A binder for this replication-relaxation family protein from Evansella faces a mixed chemical problem. The site combines strands, loops and a helix, with greasy side chains that favor burial lying among charged groups and backbone atoms that need polar partners. The binder here is a nanobody, with three binding loops (CDR1, CDR2 and CDR3) on a supporting framework.

Target sequence: MIHRDKQIIKAVEKFRCLERYHIERMFFNHCQRPQNNANISLKRLRDRGYLVKAPSRMPYVYIPKSNTSIKRNSNKIDHFLAIADTFIDLAQPKTFDIEPRFNADVRPDIWVVFRNSPFYFEVQRTVYSQKVMQKKIDLYEEFYKSGEWQSFKWQPKNKKVFPYVILLSDCKYDLKTKNVKVFQFKSVHDILITLQTAK

Starting nanobody: QVQLQESGGGLVQAGGSLRLSCAASGSISGIYFMGWYRQAPGKEREQVAGIFSDGSTNYADSVKGRFTISRDNDTVYLQMNSLKPEDTAVYYCAALIELRSSPGTGYLYWGQGTQVTVSS

Structure prediction before any mutation:
């Protein structure tokens, strides 16, 4: 098994599922025929039993044989594909944690370091009511109050930073917060052109 | 609601100057960022300049030394000097705005754009 094949398997495991598009952008972007090369590798890895495909999906969704828990869960597949899309659109940041877990009840979709600053992302795939979205944001406020975030190893030495919360959504919400800063965008492109972080 | 209104575009000869303005209106409690962007036909929209609430600024390399962004309350300006034909584009204002009704949160708003044409 070549080194790139091992990297592809690890990426599909990390993201829980990926399409050829994500694999193409991650591993074959500079190839002469990137779509064809990705298809060849994915077929080889599936034929050798490292990857399976989700049933009844076009384009194909690849799932690691080592963890097929979402294979028949279309909502979970769509959720993880939206996270993978965000990773590609952010230009594949080196620090990108999917569904980080805390003692607090908050469940961010992503923790990412981008332009030298930390962010939590809420990637909206379905339209939530104003009330449901406010409850999700209230969990970030409770997380802030808990102080748990101040002890994380990525924290700067001198001052503790609570990440901005980015809400990716087609809907505009009238949210209220006390300590947590929430920024709403329709796309990662809009993030890239507006958010400025410490140099 | 919130409106961003650009003005000051037009036709100018190469080497000339223009000053763009963008006024934000609505029930605004704060503005985290205001910026100018441009899009030429057949090209992607690109950032020209930005100004943050702390007064810090950034500029695209292609306009450094020629363009100056400034802000007065809820109005942002772009002074464009030594204009070149390649500066021809629709110029858009954008702002990351906190509404009075939504403390602690911001949303990105866009203006409709103003045309700048630099003739050779």
């Amino acid at each position: 098994m070549i080194h790139r094949d091992k990297q592809i398997i690890k990426a599909v495991e990390k993201f829980r599922c990926l399409e050829r598009y994500h694999i193409e952008r991650m591993f074959f972007n500079h190839c002469q025929r990137p779509q064809n090369n990705a298809n060849i590798s994915l077929k080889r890895l599936r034929d050798r039993g490292y990857l399976v495909k989700a049933p009844s999906r076009m384009p194909y969704v690849y799932i690691p044989k080592s963890n097929t828990s979402i294979k028949r869960n279309s909502n979970k597949i769509d959720h993880f594909l939206a996270i993978a899309d965000t990773f590609i659109d952010l230009a594949q940041p080196k620090t990108f944690d999917i569904e980080p877990r805390f003692n607090a009840d908050v469940r961010p979709d992503i923790w990412v370091v981008f332009r030298n600053s930390p962010f939590y992302f809420e990637v909206q795939r379905t339209v939530y009511s104003q009330k449901v979205m406010q409850k999700k944001i209230d969990l970030y406020e409770e997380f802030y109050k808990s102080g748990e975030w101040q002890s994380f190893k990525w924290q700067p030495k001198n001052k503790k930073v609570f990440p901005y919360v980015i809400l990716l959504s087609d809907c505009k919400y009238d949210l209220k917060t006390k300590n947590v800063k929430v920024f709403q965008f329709k796309s990662v492109h809009d993030i890239l052109i507006t958010l400025q972080t410490a140099k | 609601q919130v409106q961003l209104q650009e003005s000051g575009g037009g036709l100018v000869q190469a080497g000339g100057s223009l000053r763009l303005s963008c006024a934000a209106s609505g029930s605004i409690s704060g503005i985290y960022f205001m910026g100018w962007y441009r899009q030429a036909p057949g090209k992607e929209r690109e950032q020209v300049a930005g100004i943050f609430s702390d007064g810090s600024t950034n500029y695209a390399d292609s306009v450094k030394g020629r363009f100056t962004i400034s802000r007065d309350n809820d109005t942002v300006y772009l002074q464009m000097n030594s204009l070149k034909p390649e500066d021809t584009a629709v110029y858009y204002c954008a702002a990351l705005i906190e509404l009075r009704s939504s403390p602690g949160t911001g949303y990105l708003y866009w203006g409709q754009g103003t045309q700048v044409t630099v003739s050779s």

Numbering runs sequentially along each chain, without an antibody scheme, and every residue mentioned above 120 belongs to the target. All structures and effects described here are unverified predictions from a computational model.

## Step 1

What do L96R and Y109F, both in CDR3, do to the starting design?

They are predicted to weaken binding greatly and are dropped. L96 originally rests against the target's F183 and F185, and Y109 against K172, but the variant has no reliable binding position. Putting a charge between aromatic rings is a plausible cause, though the two mutations are not separated.

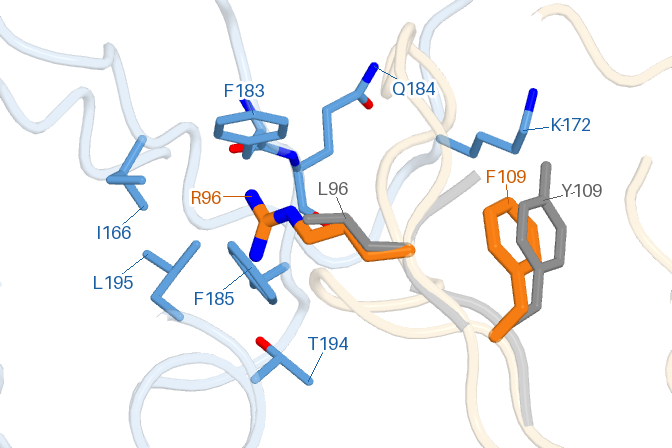
L96R and Y109F are overlaid on the earlier pose near F183, F185 and K172, with old side chains gray, new ones orange and target residues blue. Dashes in these pictures mark polar contacts in a single prediction; a bond that most other predictions lack is treated as absent in the text.

## Step 2

How does the starting design take F52I in CDR2 with Y107P in CDR3?

The pair is predicted to be very harmful and is discarded. F52 contacts the target's Q196, and Y107 contacts K172 and Q184; after mutation, the model cannot place the nanobody confidently. Proline may distort CDR3 where it runs along a target strand.

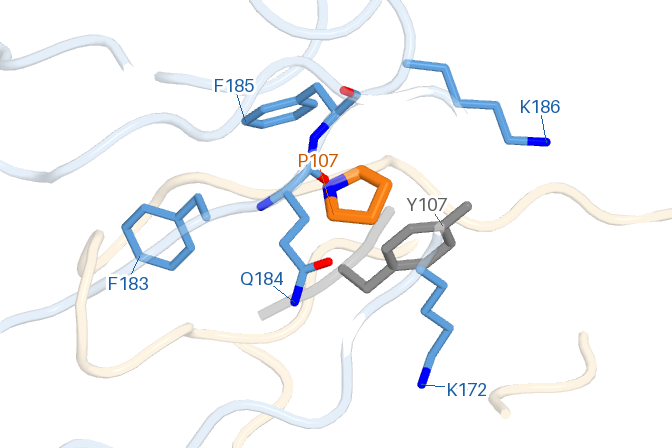
Y107P is overlaid on the earlier pose beside K172 and Q184.

## Step 3

What about F33K in CDR1 with T105I in CDR3?

Together they are predicted to be helpful, giving a new best design so far. K33 preserves phenylalanine's contact with the target's T194 and adds a hydrogen bond to its backbone. I105 gives up threonine's hydrogen bond to the L175 backbone but touches K176 and T177 as well as L175 and V182, nonpolar neighbors that should suit isoleucine. The binder's Y107 also gains hydrogen bonds to the Y173 and L175 backbone. Either mutation could carry the benefit.

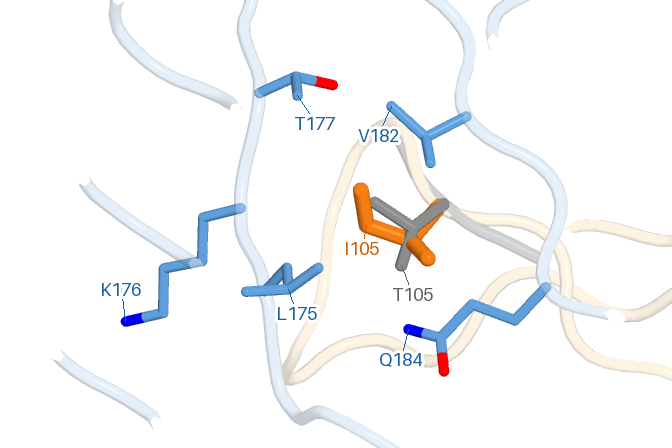
T105I is shown among L175, K176, T177 and V182.

## Step 4

How do S56H in CDR2 and E98K in CDR3 affect this new design?

Predicted binding weakens sharply, so neither stays. S56 has no lasting target contact and E98 only grazes K181, yet the variant lacks a dependable pose. The charge reversal may set one lysine against another.

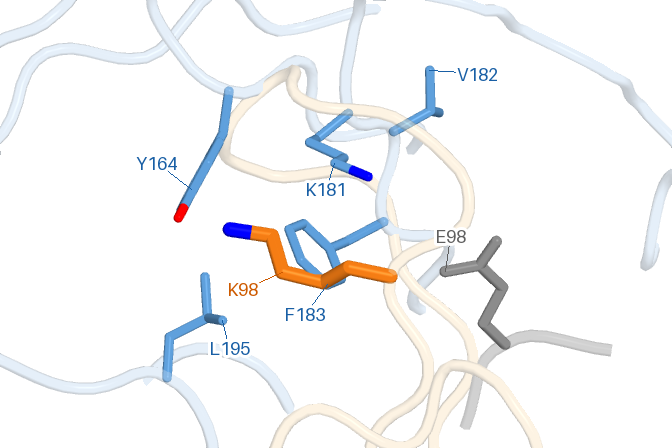
E98K is overlaid on the earlier pose near K181.

## Step 5

What happens with P103D alone, in CDR3?

It is predicted to be very harmful and is rejected. P103 lies against the target's K176 and hydrogen-bonds through its backbone to T177, whereas aspartate leaves no credible pose. Proline's rigid ring probably holds the loop in shape.

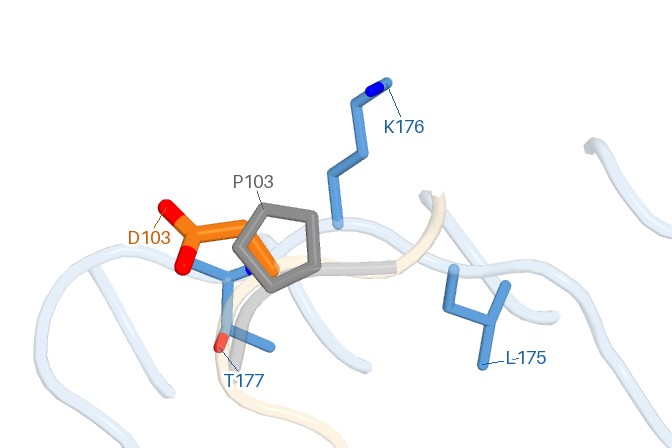
P103D is shown beside L175, K176 and T177.

## Step 6

How does CDR3 respond to S102I with Y107W?

The pair is predicted to weaken binding severely and is left behind. S102 hydrogen-bonds to the target's L175 backbone, while Y107 bonds to Y173 and L175 and touches K172 and Q184. The variant's placement is uncertain. Both replacements add bulk and remove a hydroxyl, which may disrupt this polar network.

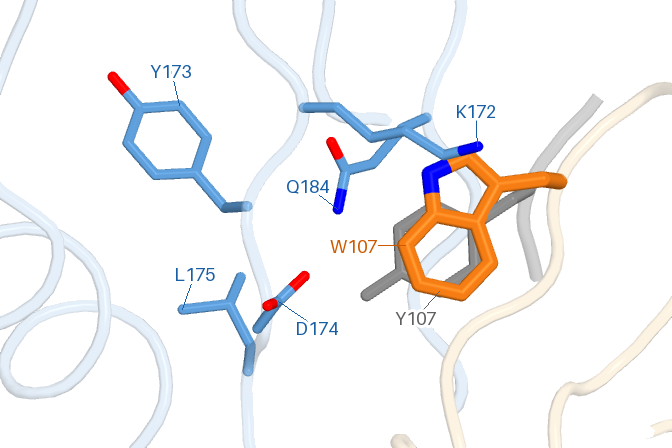
Y107W is shown near K172, Y173, L175 and Q184.

## Step 7

What follows from S56E in CDR2 with S102Y in CDR3?

These are predicted to be strongly harmful and are dropped, with no trustworthy pose emerging. Since S56 makes no consistent contact, suspicion falls on position 102, where tyrosine may be too large to reproduce serine's bond to the target's L175. An effect of E56 remains possible.

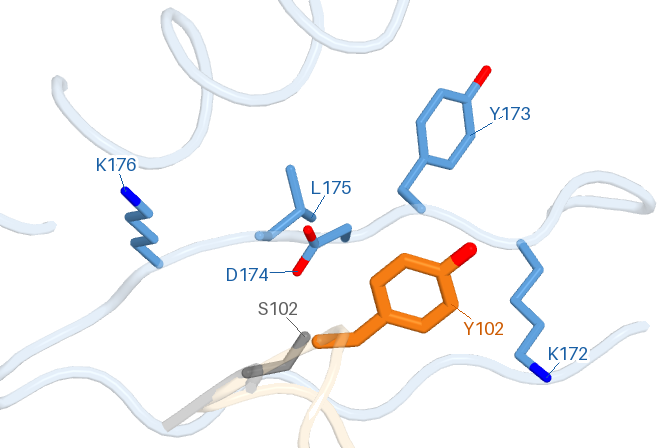
S102Y is shown beside D174, L175 and K176.

## Step 8

What is the effect of F52W in CDR2 with S101N in CDR3?

The pair is predicted to weaken binding and is not kept. W52 extends phenylalanine's contact with the target's Q196 to L195 and hydrogen-bonds to the Q196 backbone. N101 brushes D174 and K176, where serine brushes only K176. The binder's Y107 loses its bond to L175, but the contacts do not clearly explain the decline.

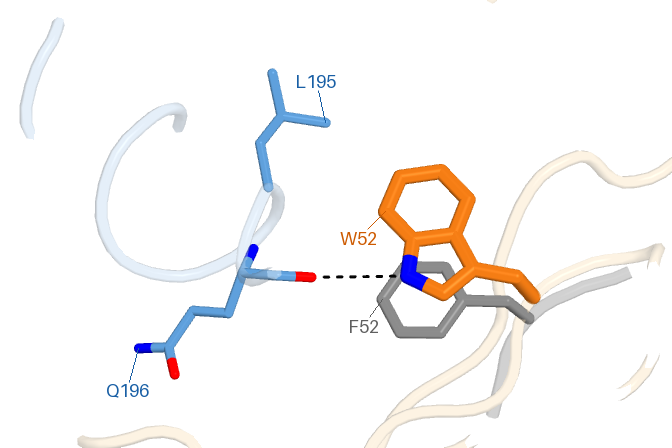
F52W is shown against L195 and Q196.

## Step 9

How do G104L and I105T fare in CDR3?

They are predicted to be harmful and are discarded. L104 retains glycine's backbone bond to the target's V182 and touches T177, K178, N179 and K181, but its hydrogen bond to T177 disappears. T105 contacts V182 and Q184, abandoning isoleucine's hold on L175 through T177. The binder's P103 also loses its K176 contact and T177 backbone bond, suggesting a displaced loop.

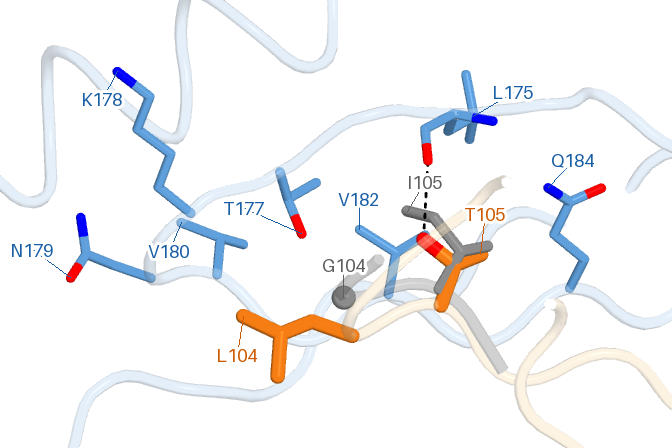
G104L and I105T are shown near L175, T177, N179 and V182.

## Step 10

And if G104L is paired with I105V?

This too is predicted to weaken binding and is dropped. L104 touches the target's N179 and K181, and V105 keeps L175 and V182 but releases K176 and T177. The binder's S101 and S102 gain hydrogen bonds to K176 and D174, yet P103 suffers the same losses as before. Leucine at 104 is the common suspect, although both variants also shrink residue 105.

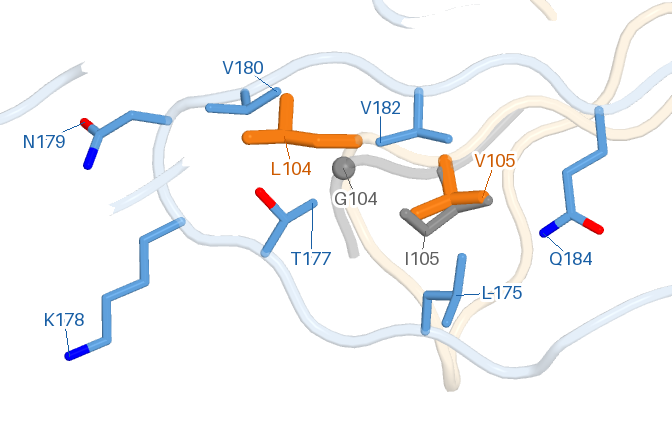
G104L and I105V are shown near L175, T177, N179 and V182.

## Step 11

What does Y107S do by itself in CDR3?

It is predicted to strengthen binding and joins the best design so far. Serine forfeits tyrosine's bonds to the target's Y173 and L175 backbone, but still touches K172 and now hydrogen-bonds to Q184. The binder's L108 gains a backbone hydrogen bond to K172, while G104 loses its bond to T177 and I105 its contact there. A small polar side chain may let this stretch settle closer to the target.

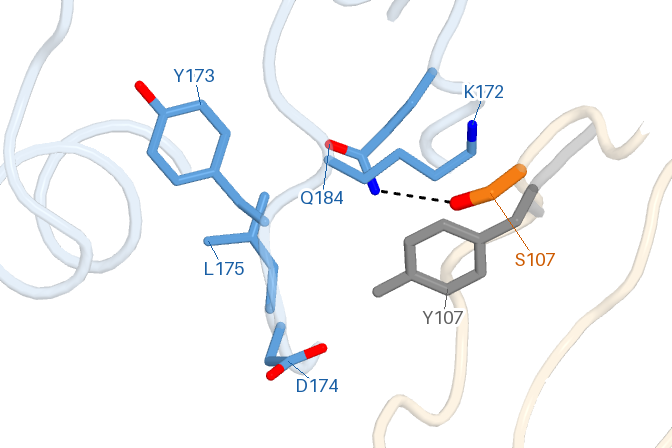
Y107S is shown near K172, Y173, L175 and Q184.

## Step 12

What comes of adding Y32W in CDR1 and G106V in CDR3?

The combination is predicted to be helpful and is carried forward. W32 lies against the target's K181 and F183, as tyrosine does, but without the hydrogen bond to K181, which now forms a salt bridge with the binder's E98. V106 keeps glycine's backbone bonds to V182 and Q184 and adds contact with F183, which the binder's L96 releases. Framework W110 also reaches T194. Better nonpolar cover of F183 may explain the gain, though neither mutation is tested alone.

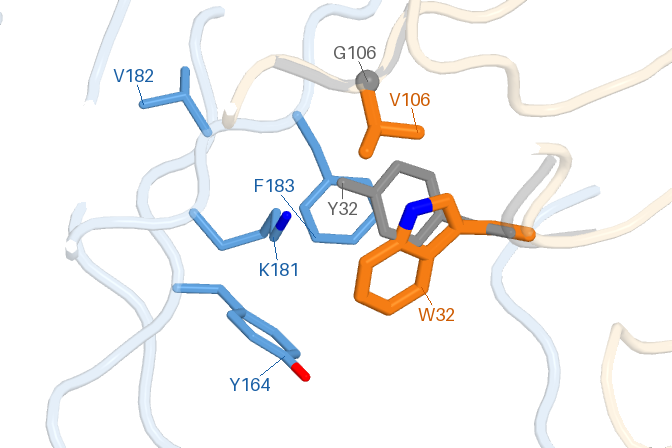
G106V and Y32W are shown around K181, V182 and F183.

## Step 13

Does N58S in CDR2 matter?

It is predicted to be harmless but brings no clear gain, so N58 stays. Both side chains only skim the target's Q196, which suggests a peripheral position. A new hydrogen bond from framework E44 to H189 makes no evident difference.

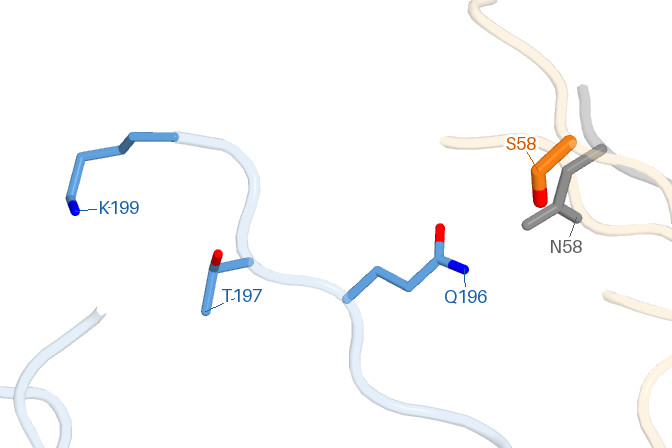
N58S is shown near Q196 and T197.

## Step 14

How do N58W in CDR2 and I105Q in CDR3 perform?

They are predicted to weaken binding greatly and are rejected. W58 makes fuller contact with the target's Q196. Q105 hydrogen-bonds to Q184 and the Y173 and L175 backbone, but loses isoleucine's contact with V182. The binder's S102 loses its bond to L175, and S107 loses both K172 and Q184. Glutamine may be taking its neighbors' partners while giving up nonpolar contact.

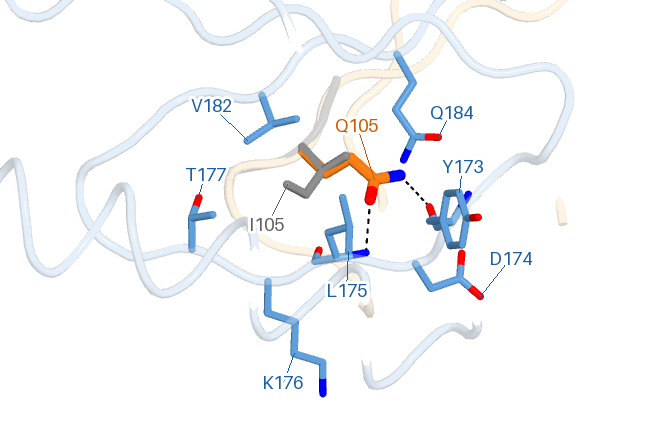
I105Q is shown among Y173, L175, V182 and Q184.

## Step 15

What do W32R in CDR1 and S102K in CDR3 bring?

They are predicted to be very harmful and are dropped. W32 covers the target's K181 and F183, and S102 bonds to L175, but neither replacement holds any lasting contact. The binder's W110 also leaves T194. Added positive charges near K181 and K176 may be repelled.

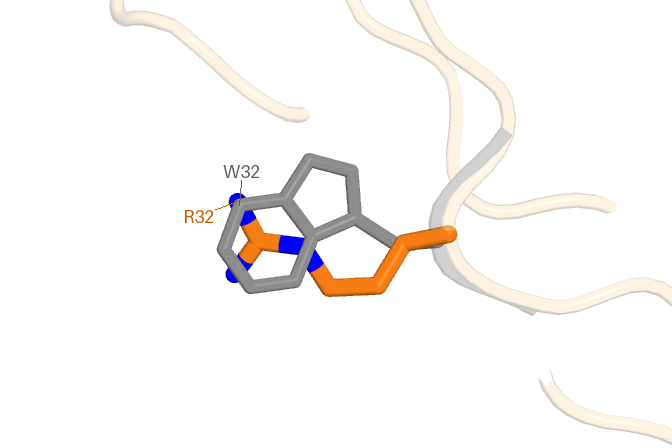
W32R is shown with the old binder overlaid on the new pose and no target residue close enough to draw.

## Step 16

What happens with I105V and S107Y in CDR3?

Predicted binding weakens greatly, and the pair is discarded. V105 leaves the target's L175, V182 and Q184 for Y128, while Y107 leaves K172 and Q184 for V132 and K135. The binder's L108 and Y109 also lose K172. The loop thus lands on a different surface, perhaps because both mutations undo a close fit.

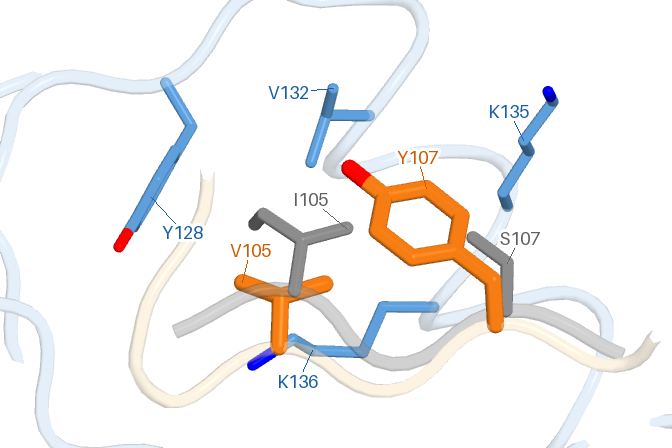
I105V and S107Y are shown near Y128, V132 and K135, with the old binder overlaid on the new pose.

## What the target wants

The best design comes from step 12 and carries Y32W, F33K, T105I, G106V and Y107S. It is predicted to bind far more strongly than the starting nanobody, with a confidently modelled interface.

Final sequence: QVQLQESGGGLVQAGGSLRLSCAASGSISGIWKMGWYRQAPGKEREQVAGIFSDGSTNYADSVKGRFTISRDNDTVYLQMNSLKPEDTAVYYCAALIELRSSPGIVSLYWGQGTQVTVSS

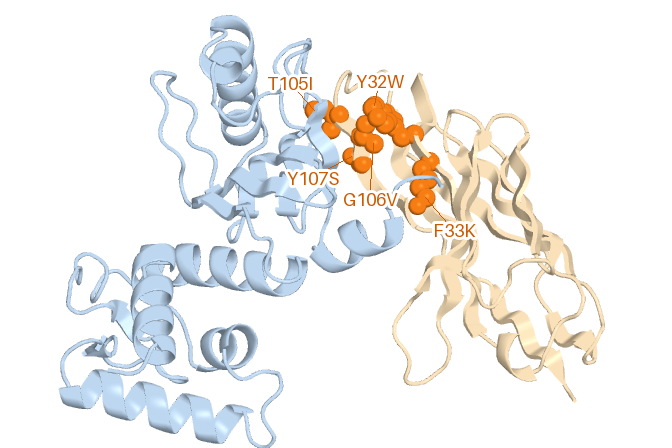
The final complex is shown with the target pale blue, the binder pale orange and the mutated side chains as orange spheres.

The predictions favor a CDR3 whose backbone pairs with the target's V182 and Q184 through positions 104, 106 and 108, and with T177 through P103. Nonpolar side chains flank this pairing: I105 on L175 and V182, W32 and V106 on F183, and L96 and L108 on F185. Binder residues Y37 and W110 cover the helix at I193 and T194, and F52 lies against Q196.

The favored polar groups are serine at 102 for the target's L175 backbone, serine at 107 for Q184, glutamate at 98 for K181 and lysine at 33 for the T194 backbone. Position 58 tolerates serine as well as asparagine.

The predictions argue against replacing P103 with aspartate and, less certainly because the mutations come in pairs, against bulk at 102 or 104, a polar residue at 105, and positive charge at 32, 96 or 98. Extra contacts appear to be of little use when they disturb the fit of CDR3.